The target is FlgN from Desulfovibrionaceae, in a sequence that may be one domain of the protein: MAETLNLLDQALDIGHEELQYLVAGEVDEASDAAERRGFLTTKALETKESVSLDQILDKLNKLKNLQGQLTSEAKKLHASLKSDIGRVKKENVRFKGYGSVVRGASLMPNRYINKVG
The starting binder is an antibody Fv, a heavy chain variable domain (H:) and a light chain variable domain (L:), each numbered sequentially from its own first residue: VH: EVQLQESGPSLVKPSQTLSLTCSVTGDSITMKAWSWIRKFPGNKLEYMGYINYLGITKYHPSLKSRISITRDTSKNQYYLQLNSVTTEDTATYYCASGAHHVWGAGTTVTVSS VL: DIVLTQSPATLSVTPGDSVSLSCRASQSLSKSMHWYQQKSHESPRLLIKYSTELHSGIPSRFSGSGSGTDFTLSINSVETEDFGMYFCQQYKPSGSTFGGGTKLEIK

In silico complex, binder last:
């Protein structure tokens, strides 16, 4: 297995776990997963090897679609935090940390976390 | 700190509905997902499902026809209903946070005539 | 469904021994495998996340390795407080699955 494709598969696996954490409202766990996804994606893009373009594009498209799902769930979570004033201050600080990690992990820079606030 | 405590009957007859309560202290149940997990004799763990911070549920496919998870935000409690139980549902039932980092102590339920 | 198979089911050791516990997945998980400890009458405790990362507050004698389908939890120089159940876990949108567990007991 080419190292690039293996690193992208790892990023996909962790990204799906990140999605579950967002659905669960587990912001710290989602931030940790996003950081790992970003590291793996960066490492894959820095790896020099001969790999089929079709296979790379397939995995990049899957990562792009996953990013859309992550953005959608993050918006729902942020809106819920905003509507619950009794918990907003503490969780909003943690959510801003997640937004910073996600922007570093994105294949295409995205400020979706800040826009939902 | 978040604490979870299960409560309910320790004995249920076959064909009846198993009903359990999880009482959550130290956090509001509207802040994250909450799950039910059970451990069978022989130590096999089974994830049953969750209710998330919006009240949306998702169930393991093997239980989908029999399981219901609900919550009461005013009591800070969430609940498990498992319909049409058999002796194969004998287990220790745990409530847990959605990421499974915090678990209750568990409650043992025996399904027997 | 992803099936996680743990072996051995029971491991009898003397304090000071070093041990390895195995978890095998029915599908590739890359590094998305997590390890828990459960002692008698206690709640489960997260030990290792993402196959190799030691969770905060866990002693360094615990370590994890593996990727894909084969994962190992290692305990270097077992201490008396380490006896109990160990299980592996994966976390998917369809729900978590857990291994059958390995009981670590005193010889």
């Amino acid at each position: 297995m080419a190292e690039t494709l293996n690193l992208l598969d790892q990023a996909l696996d962790i990204g799906h776990e990140e999605l579950q954490y967002l659905v669960a409202g587990e912001v710290d766990e989602a931030s940790d997963a996003a950081e790992r996804r970003g590291f793996l994606t960066t490492k894959a893009l820095e790896t020099k090897e001969s790999v089929s373009l079709d296979q790379i594009l397939d995995k990049l498209n899957k990562l792009k679609n996953l990013q859309g799902q992550l953005t959608s769930e993050a918006k729902k979570l942020h809106a819920s935090l905003k509507s619950d004033i009794g918990r907003v201050k503490k969780e909003n600080v943690r959510f801003k940390g997640y937004g910073s990690v996600v922007r570093g992990a994105s294949l295409m820079p995205n400020r979706y976390i800040n826009k939902v606030g | 700190e978040v604490q979870l405590q299960e409560s309910g009957p320790s004995l249920v007859k076959p064909s009846q509905t198993l009903s359990l309560t999880c009482s959550v202290t130290g956090d509001s149940i509207t802040m994250k997902a909450w799950s039910w997990i059970r451990k069978f004799p022989g130590n096999k763990l089974e994830y049953m499902g969750y209710i998330n911070y919006l009240g949306i549920t998702k169930y393991h496919p093997s239980l989908k026809s029999r399981i219901s998870i609900t919550r009461d935000t005013s009591k800070n409690q969430y609940y498990l209903q498992l319909n049409s139980v058999t002796t194969e549902d004998t287990a220790t039932y745990y409530c847990a946070s959605g990421a499974h980092h915090v678990w209750g102590a568990g409650t043992t339920v025996t399904v027997s005539s | 469904d992803i099936v996680l198979t743990q072996s051995p089911a029971t491991l009898s050791v003397t304090p000071g021994d070093s041990v390895s516990l195995s978890c095998r997945a029915s599908q590739s998980l890359s590094k998305s495998m997590h390890w828990y400890q459960q002692k008698s009458h206690e709640s489960p405790r997260l030990l290792i996340k993402y196959s190799t990362e030691l969770h905060s507050g866990i002693p360094s004698r615990f370590s994890g390795s593996g990727s894909g389908t084969d994962f190992t939890l290692s305990i270097n120089s077992v201490e008396t407080e380490d006896f109990g159940m160990y299980f592996c876990q994966q976390y998917k949108p369809s729900g978590s699955t857990f291994g059958g567990g390995t009981k670590l007991e005193i010889k």

FlgN is known as a flagellar export chaperone. The site on it is mostly helical, with short loops around target Gly25 and Asp84. It is rich in acid: Asp13, Glu17, Glu26, Glu29, Asp32 and Glu91 all lie here. Arg36 and Arg87 add positive charge, while Ile14, Val23, Ala24 and Leu77 offer greasy surface. H: covers the stretch from Tyr21 to Glu29 plus Leu77, Ser80, Arg87 and Glu91; L: covers Gln10 to Gln20, Asp32 and Arg36. The structures are models, and the binding effects are predictions scored from those modelled interfaces, not measurements.

The first candidate makes two swaps in the third light chain loop, L:tyrosine 91 to arginine and L:lysine 92 to arginine. It ranks worse than the starting design, which stays the best design so far. L:Tyr91 packs on target Glu17 and Gln20, and L:Lys92 makes a backbone hydrogen bond to Gln20. The variant's own pose is too uncertain to read. Losing the aromatic ring at 91 may matter, but the two swaps are not separated.

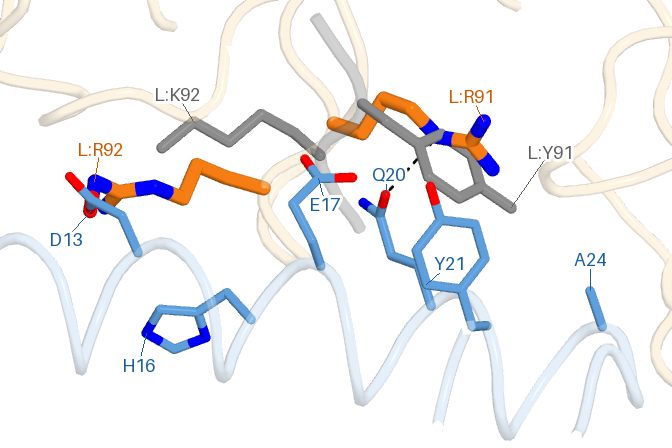
Close-up of L:tyrosine 91 to arginine and L:lysine 92 to arginine, old side chains gray, new ones orange, and target residues including Glu17 and Gln20 blue. These views use one predicted model apiece and draw its polar contacts as dashes; some don't hold up in repeat predictions, and the text doesn't count them.

The next candidate carries H:tyrosine 50 to tryptophan, H:asparagine 52 to isoleucine, L:tyrosine 91 to asparagine and L:proline 93 to tyrosine. Its predicted binding is far weaker, so all four are dropped. In the best design so far, H:Tyr50 packs on target Val23, and the H:Asn52 side chain hydrogen-bonds to Val23's backbone. L:Tyr91 packs on Glu17 and Gln20, and L:Pro93 makes a backbone hydrogen bond to Gln20. Isoleucine cannot replace the side-chain hydrogen bond at 52, a likely part of the loss, though no reliable pose shows the new contacts.

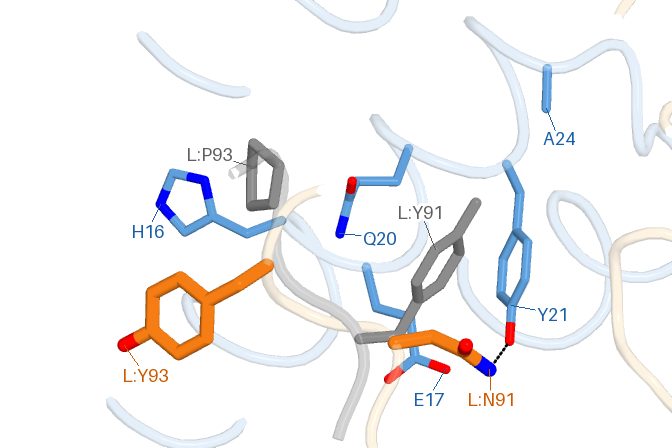
Close-up of L:tyrosine 91 to asparagine and L:proline 93 to tyrosine, with target His16, Glu17, Gln20, Tyr21 and Ala24.

Now come H:lysine 32 to phenylalanine and L:serine 30 to threonine. This pair is predicted to bind far worse, and the best design so far is unchanged. H:Lys32 forms a salt bridge with target Glu26; L:Ser30 packs on Gln10 and hydrogen-bonds to Asp13. Phenylalanine has no charge to offer Glu26, which probably hurts. Threonine keeps a hydroxyl, so its share is harder to judge, and the model settles on no dependable pose.

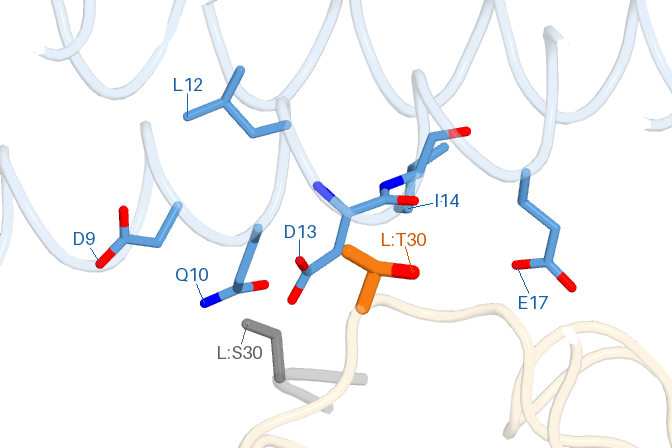
Close-up of L:serine 30 to threonine, the variant laid onto the earlier design's pose, with target Gln10 and Asp13 among the residues drawn.

Another candidate combines H:methionine 31 to tyrosine with L:tyrosine 91 to glutamine. It ranks far worse and is set aside. H:Met31 packs on target Arg87 and Glu91, while L:Tyr91 lies against Glu17 and Gln20. Glutamine is polar and lacks the ring, so weaker packing at 91 is a reasonable inference. What tyrosine does at H:31 stays unclear, since the predicted pose cannot be trusted.

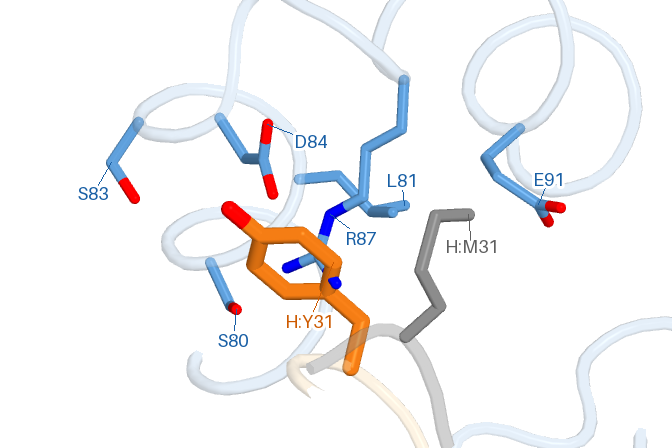
Close-up of H:methionine 31 to tyrosine, the variant laid onto the earlier design's pose, with target Arg87 and Glu91 among the residues drawn.

Four swaps follow: H:leucine 54 to phenylalanine, L:serine 28 to glutamate, L:serine 30 to glutamine and L:tyrosine 50 to glycine. Together they are expected to reduce affinity, and none is kept. L:Tyr50 packs on target Ile14, Glu17 and Arg36, and L:Ser30 works on Gln10 and Asp13. H:Leu54 only grazes Ser80, and L:Ser28 only grazes Asp13. The clearest suspect is glycine, which has no side chain to fill the space at 50, but this mixture cannot prove it, and the new contacts are not resolved.

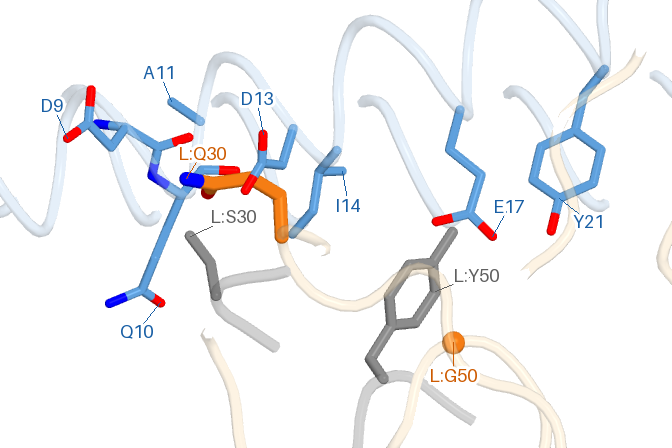
Close-up of L:tyrosine 50 to glycine and L:serine 30 to glutamine, laid onto the earlier design's pose, with target Gln10, Asp13, Ile14 and Glu17 among the residues drawn.

Take next H:tyrosine 53 to glutamine with L:serine 30 to arginine. Predicted binding is much weaker, and the best design so far holds. H:Tyr53 is a busy residue: it packs on target Val23, Gly25, Leu77 and Ser80, and its side chain hydrogen-bonds to the backbone of Leu77. Glutamine is polar but has no aromatic ring, so lost packing is a likely contributor. The effect of arginine at L:30 cannot be isolated, and the variant's pose is not dependable.

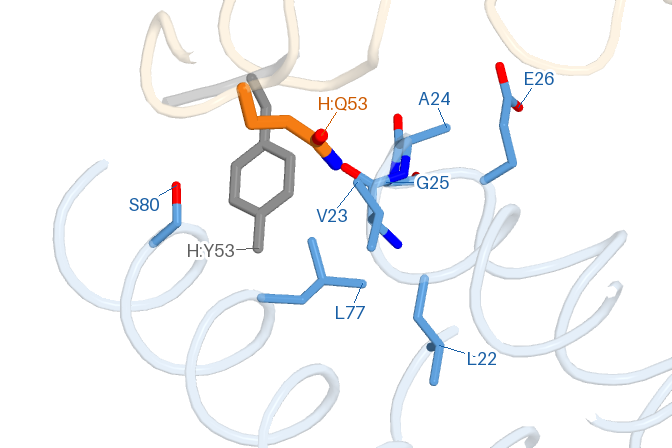
Close-up of H:tyrosine 53 to glutamine, the variant laid onto the earlier design's pose, with target Val23, Gly25, Leu77 and Ser80 among the residues drawn.

The following candidate alters L: alone: L:lysine 49 to leucine, L:glutamate 53 to histidine, L:tyrosine 91 to serine and L:lysine 92 to threonine. It ranks far worse, and the swaps are discarded. L:Lys49 pairs with target Asp32 and L:Glu53 with Arg36, each through a salt bridge. L:Tyr91 packs on Glu17 and Gln20, and L:Lys92 gives its backbone hydrogen bond to Gln20. Leucine cannot form a salt bridge, so lost charge pairing is a sensible inference, though four swaps share the result and no firm pose is available.

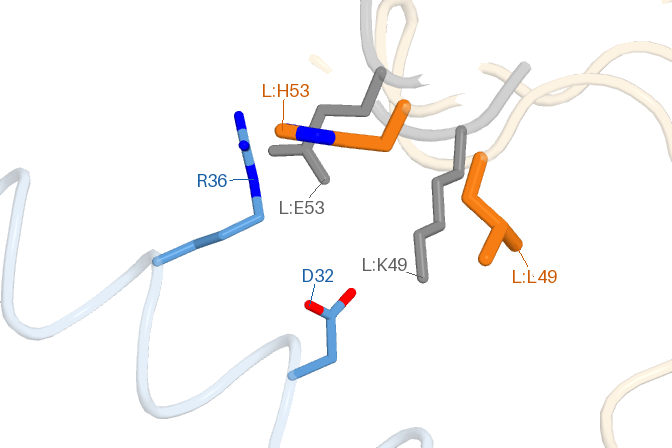
Close-up of L:glutamate 53 to histidine and L:lysine 49 to leucine, laid onto the earlier design's pose, with target Asp32 and Arg36.

In the second heavy chain loop, H:tyrosine 53 to asparagine is paired with H:leucine 54 to phenylalanine. The pair is predicted to bind far worse, leaving the best design so far in place. H:Tyr53 has the broad packing and the Leu77 hydrogen bond already described, while H:Leu54 has only a marginal touch on target Ser80. Asparagine is smaller and not aromatic, so the simplest reading is lost packing at 53. The modelled pose is too doubtful to confirm it.

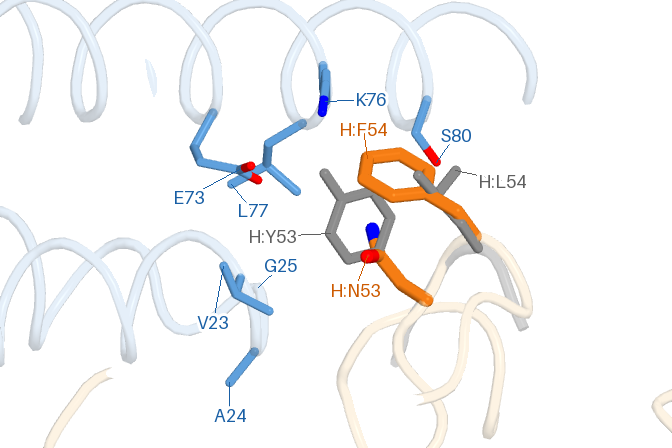
Close-up of H:tyrosine 53 to asparagine and H:leucine 54 to phenylalanine, with target Val23, Gly25, Leu77 and Ser80 among the residues drawn.

Next are H:asparagine 52 to leucine, L:serine 32 to arginine, L:tyrosine 91 to asparagine and L:lysine 92 to asparagine. This set ranks far worse and goes no further. H:Asn52 hydrogen-bonds through its side chain to the backbone of target Val23. L:Ser32 lightly touches Asp13, Ile14 and Glu17, L:Tyr91 packs on Glu17 and Gln20, and L:Lys92 bonds to Gln20 through its backbone. Leucine, like isoleucine, cannot make the hydrogen bond at 52, which may explain part of the drop. The rest is unassigned, with no trustworthy pose.

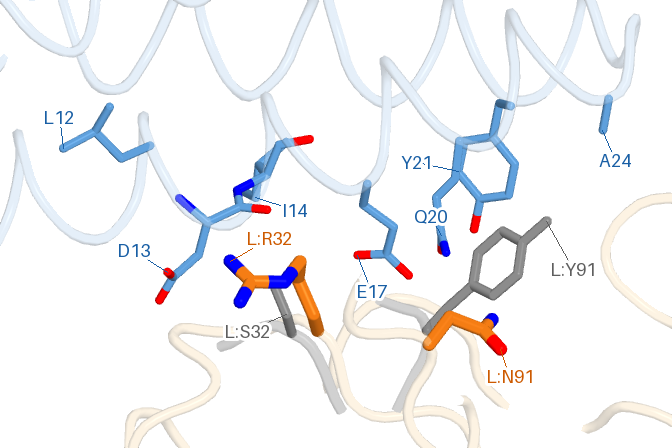
Close-up of L:tyrosine 91 to asparagine and L:serine 32 to arginine, laid onto the earlier design's pose, with target Asp13, Ile14, Glu17 and Gln20 among the residues drawn.

Then L:glutamate 53 to aspartate is tried with L:tyrosine 91 to arginine. Affinity is expected to fall, and neither swap is retained. L:Glu53 packs on target Arg36 and forms a salt bridge with it; L:Tyr91 packs on Glu17 and Gln20. Aspartate keeps the negative charge but is shorter, so it may reach Arg36 less well. Arginine again removes the ring at 91, and the uncertain pose does not say which matters more.

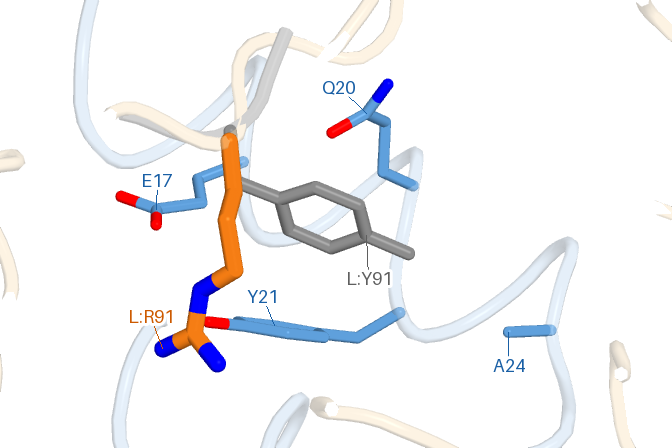
Close-up of L:tyrosine 91 to arginine, the variant laid onto the earlier design's pose, with target Glu17, Gln20, Tyr21 and Ala24.

Two swaps to serine come together, H:tyrosine 50 to serine and H:alanine 99 to serine. Predicted binding is far weaker, so both are dropped. H:Tyr50 packs on target Val23, and H:Ala99 packs on Tyr21 and Glu26. Serine is much smaller than tyrosine, so lost packing at 50 is plausible. The change at 99 is slight in size but adds polarity; its own effect is unknown, as is the variant's true pose.

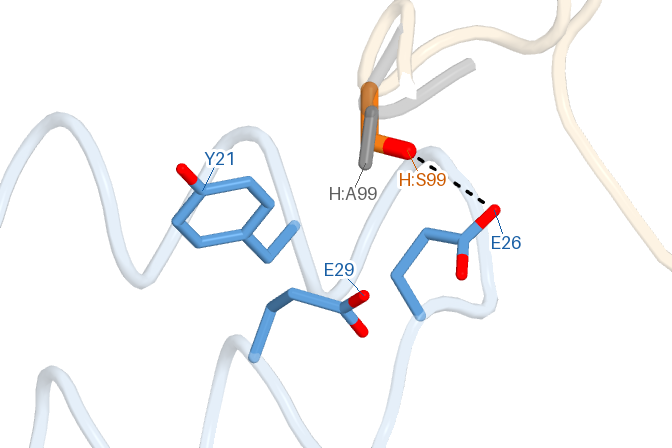
Close-up of H:alanine 99 to serine, with target Tyr21, Glu26 and Glu29.

The next pair is L:histidine 34 to leucine and L:tyrosine 91 to aspartate. It is predicted to bind far worse and is not carried forward. Both original residues meet target Glu17: L:His34 hydrogen-bonds to it and packs on it, and L:Tyr91 packs on it and on Gln20. Leucine cannot make that hydrogen bond, and aspartate brings a negative charge towards a glutamate. Either could contribute, but the pose is unresolved.

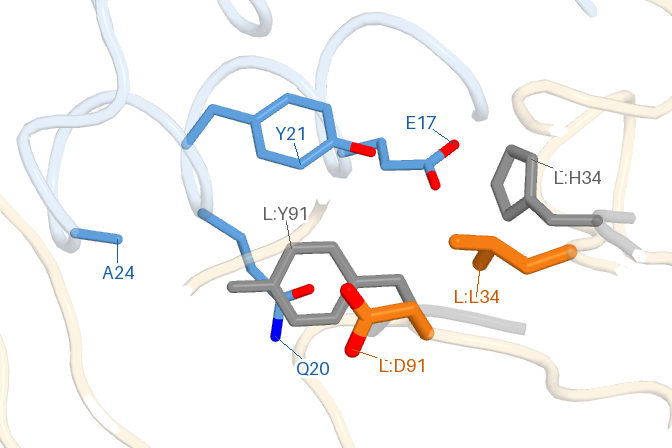
Close-up of L:tyrosine 91 to aspartate and L:histidine 34 to leucine, laid onto the earlier design's pose, with target Glu17, Gln20, Tyr21 and Ala24.

The same aspartate appears with a different partner: H:tyrosine 50 to tryptophan and L:tyrosine 91 to aspartate. This candidate also ranks far worse, and the best design so far stands. H:Tyr50 packs on target Val23, L:Tyr91 on Glu17 and Gln20. Like charge near Glu17 remains a plausible cost. Tryptophan is aromatic too, so its part is less obvious, and no confident model settles it.

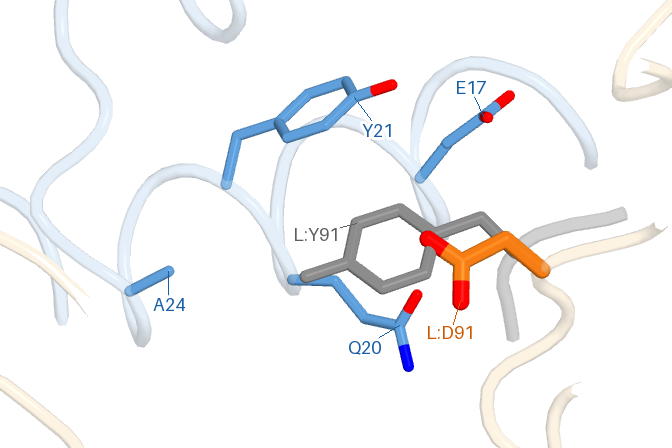
Close-up of L:tyrosine 91 to aspartate, the variant laid onto the earlier design's pose, with target Glu17, Gln20, Tyr21 and Ala24.

Here the swaps are H:tyrosine 50 to tryptophan, H:tyrosine 53 to aspartate, H:serine 97 to aspartate and L:serine 30 to threonine. The combination ranks worse, and all are left behind. H:Tyr50 and H:Tyr53 both pack on target Val23, with H:Tyr53 also reaching Gly25, Leu77 and Ser80. L:Ser30 bonds to Asp13, and H:Ser97 has no steady contact. Aspartate at 53 gives up the aromatic ring, a likely loss, but the pose is unreliable and the shares cannot be divided.

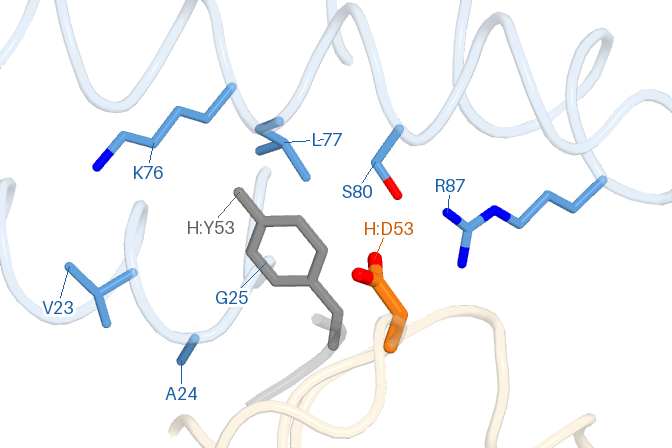
Close-up of H:tyrosine 53 to aspartate, the variant laid onto the earlier design's pose, with target Val23, Gly25, Leu77 and Ser80 among the residues drawn.

Two swaps in the first light chain loop follow, L:serine 28 to glutamate and L:serine 32 to threonine. Binding is predicted to be worse, and the design is not updated. Both serines make only slight contact: L:Ser28 with target Asp13, L:Ser32 with Asp13, Ile14 and Glu17. Glutamate puts a negative charge near an acid, so repulsion is a fair guess, though the threonine is not tested apart from it and the new pose is unclear.

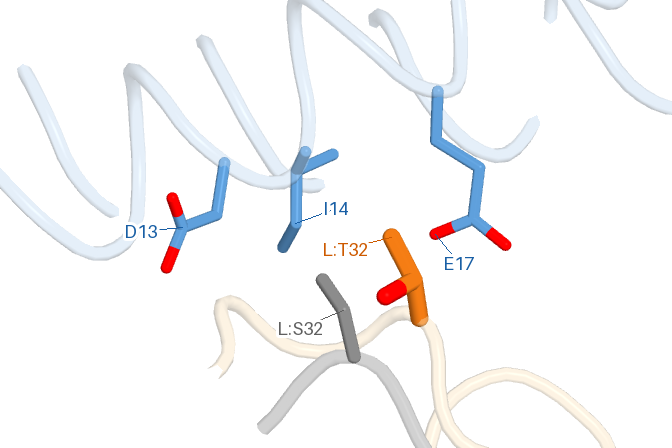
Close-up of L:serine 32 to threonine, the variant laid onto the earlier design's pose, with target Asp13, Ile14 and Glu17.

This candidate changes H: alone: H:methionine 31 to arginine, H:lysine 32 to arginine, H:alanine 33 to glycine and H:glycine 98 to serine. Its predicted binding is far stronger, so it becomes the best design so far, and all four swaps are carried forward. H:Met31 packed on target Arg87 and Glu91; H:Arg31 packs on Leu81 and Glu91. H:Lys32 had a salt bridge with Glu26; H:Arg32 keeps it and adds one with Glu29. H:Gly33 retains the backbone hydrogen bond to Ala24 but loses the alanine's packing. H:Gly98 barely met Glu26, whereas H:Ser98 hydrogen-bonds to it through both backbone and side chain. Better pairing with the acidic surface probably helps, but the four swaps share the credit.

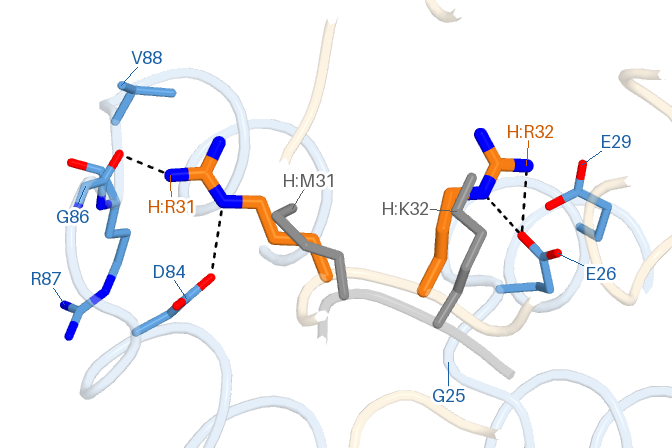
Close-up of H:methionine 31 to arginine and H:lysine 32 to arginine, with target Glu26, Glu29 and Arg87 among the residues drawn.

On that updated design, L:tyrosine 91 to methionine is joined by L:proline 93 to glutamine. The pair ranks better; both swaps are kept, and this is now the best design so far. L:Tyr91 packed on target Glu17 and Tyr21, and L:Met91 still does, with a new backbone hydrogen bond to Gln20. L:Pro93 packed on His16 and Gln20, while L:Gln93 scarcely meets Gln20. Elsewhere, L:Ser30 gains a backbone hydrogen bond to Asp13, and H:Arg32 loses its salt bridge with Glu29. Methionine is large and uncharged, which may be why packing at 91 survives; the two swaps are not separated.

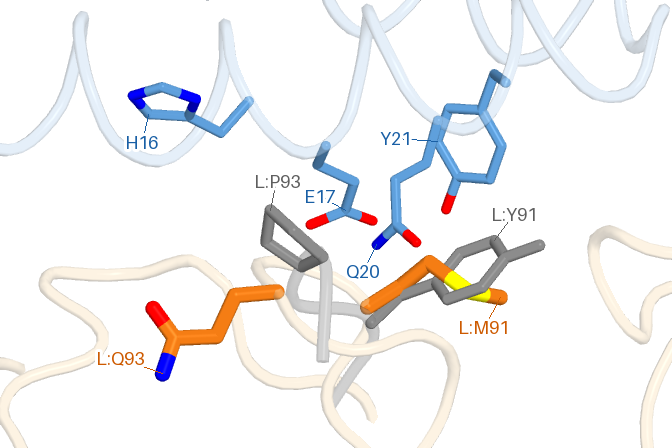
Close-up of L:tyrosine 91 to methionine and L:proline 93 to glutamine, with target His16, Glu17, Gln20 and Tyr21.

From there, H:arginine 32 to isoleucine is combined with L:lysine 49 to proline. The result is predicted to bind far worse, and the best design so far is retained. H:Arg32 holds a salt bridge with target Glu26, and L:Lys49 holds one with Asp32, though it also sits near the like charge of Arg36. Neither isoleucine nor proline carries a charge, so losing both salt bridges is the natural inference, even without a dependable pose.

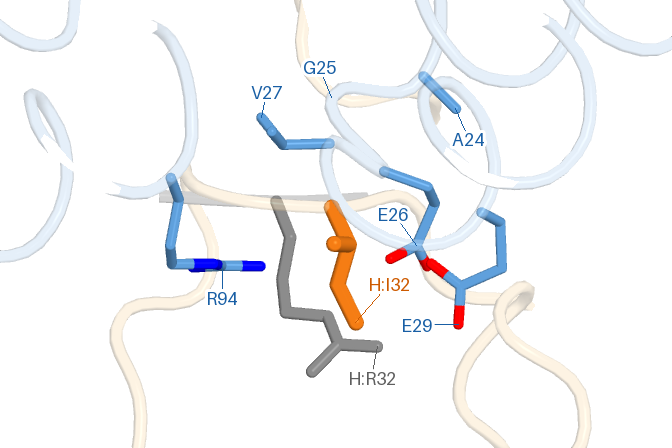
Close-up of H:arginine 32 to isoleucine, the variant laid onto the earlier design's pose, with target Glu26 and Glu29 among the residues drawn.

The overall best is the design with H:Arg31, H:Arg32, H:Gly33, H:Ser98, L:Met91 and L:Gln93, predicted to bind far better than the starting one: VH: EVQLQESGPSLVKPSQTLSLTCSVTGDSITRRGWSWIRKFPGNKLEYMGYINYLGITKYHPSLKSRISITRDTSKNQYYLQLNSVTTEDTATYYCASSAHHVWGAGTTVTVSS VL: DIVLTQSPATLSVTPGDSVSLSCRASQSLSKSMHWYQQKSHESPRLLIKYSTELHSGIPSRFSGSGSGTDFTLSINSVETEDFGMYFCQQMKQSGSTFGGGTKLEIK

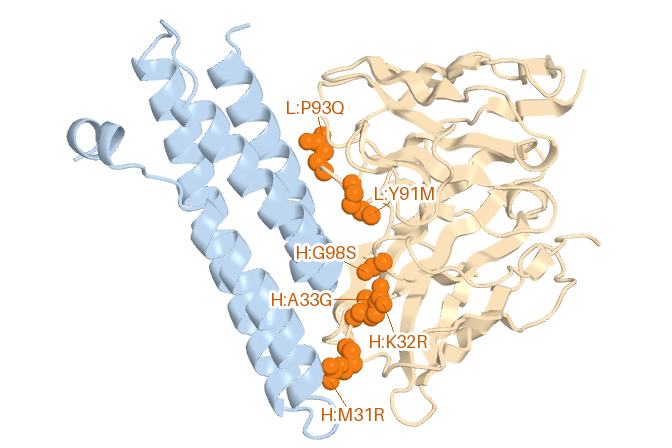
The whole final complex, target pale blue and binder pale orange, with the side chains that differ from the start as orange spheres.

What this target wants, as far as the predictions go, is a binder that answers its acids with positive charge and keeps its packing residues. At H:32 they favor a basic side chain facing target Glu26: arginine is in the best design, while phenylalanine and isoleucine appear only in candidates that fall far behind. H:Arg31 forms a salt bridge with Glu91 in the final model, despite lying near Arg87, and H:Ser98 hydrogen-bonds to Glu26. Both arrived in a group, so neither has proven value alone.

H:Tyr53 is best left as an aromatic that packs on Ala24, Gly25, Leu77 and Ser80; glutamine, asparagine and aspartate all accompany losses. H:Asn52 should keep a side chain able to hydrogen-bond to Val23's backbone, and H:Tyr50 is safest unchanged, since neither tryptophan nor serine comes with a gain.

On L:, the predictions favor keeping Lys49 for Asp32, Glu53 for Arg36, His34 for Glu17, and Tyr50 for packing on Ile14, Glu17 and Arg36. L:Ser30, bonded to Asp13, has no successful replacement among threonine, glutamine and arginine. At L:91 the advice is a large, uncharged side chain that packs on Glu17 and Tyr21, such as tyrosine or methionine; small polar or charged ones are best avoided. Added negative charge near Asp13 or Glu17 also looks unwise. Most of these swaps were tested in company, so each lesson is a lead to test singly, and whether any of these designs binds in reality remains unknown.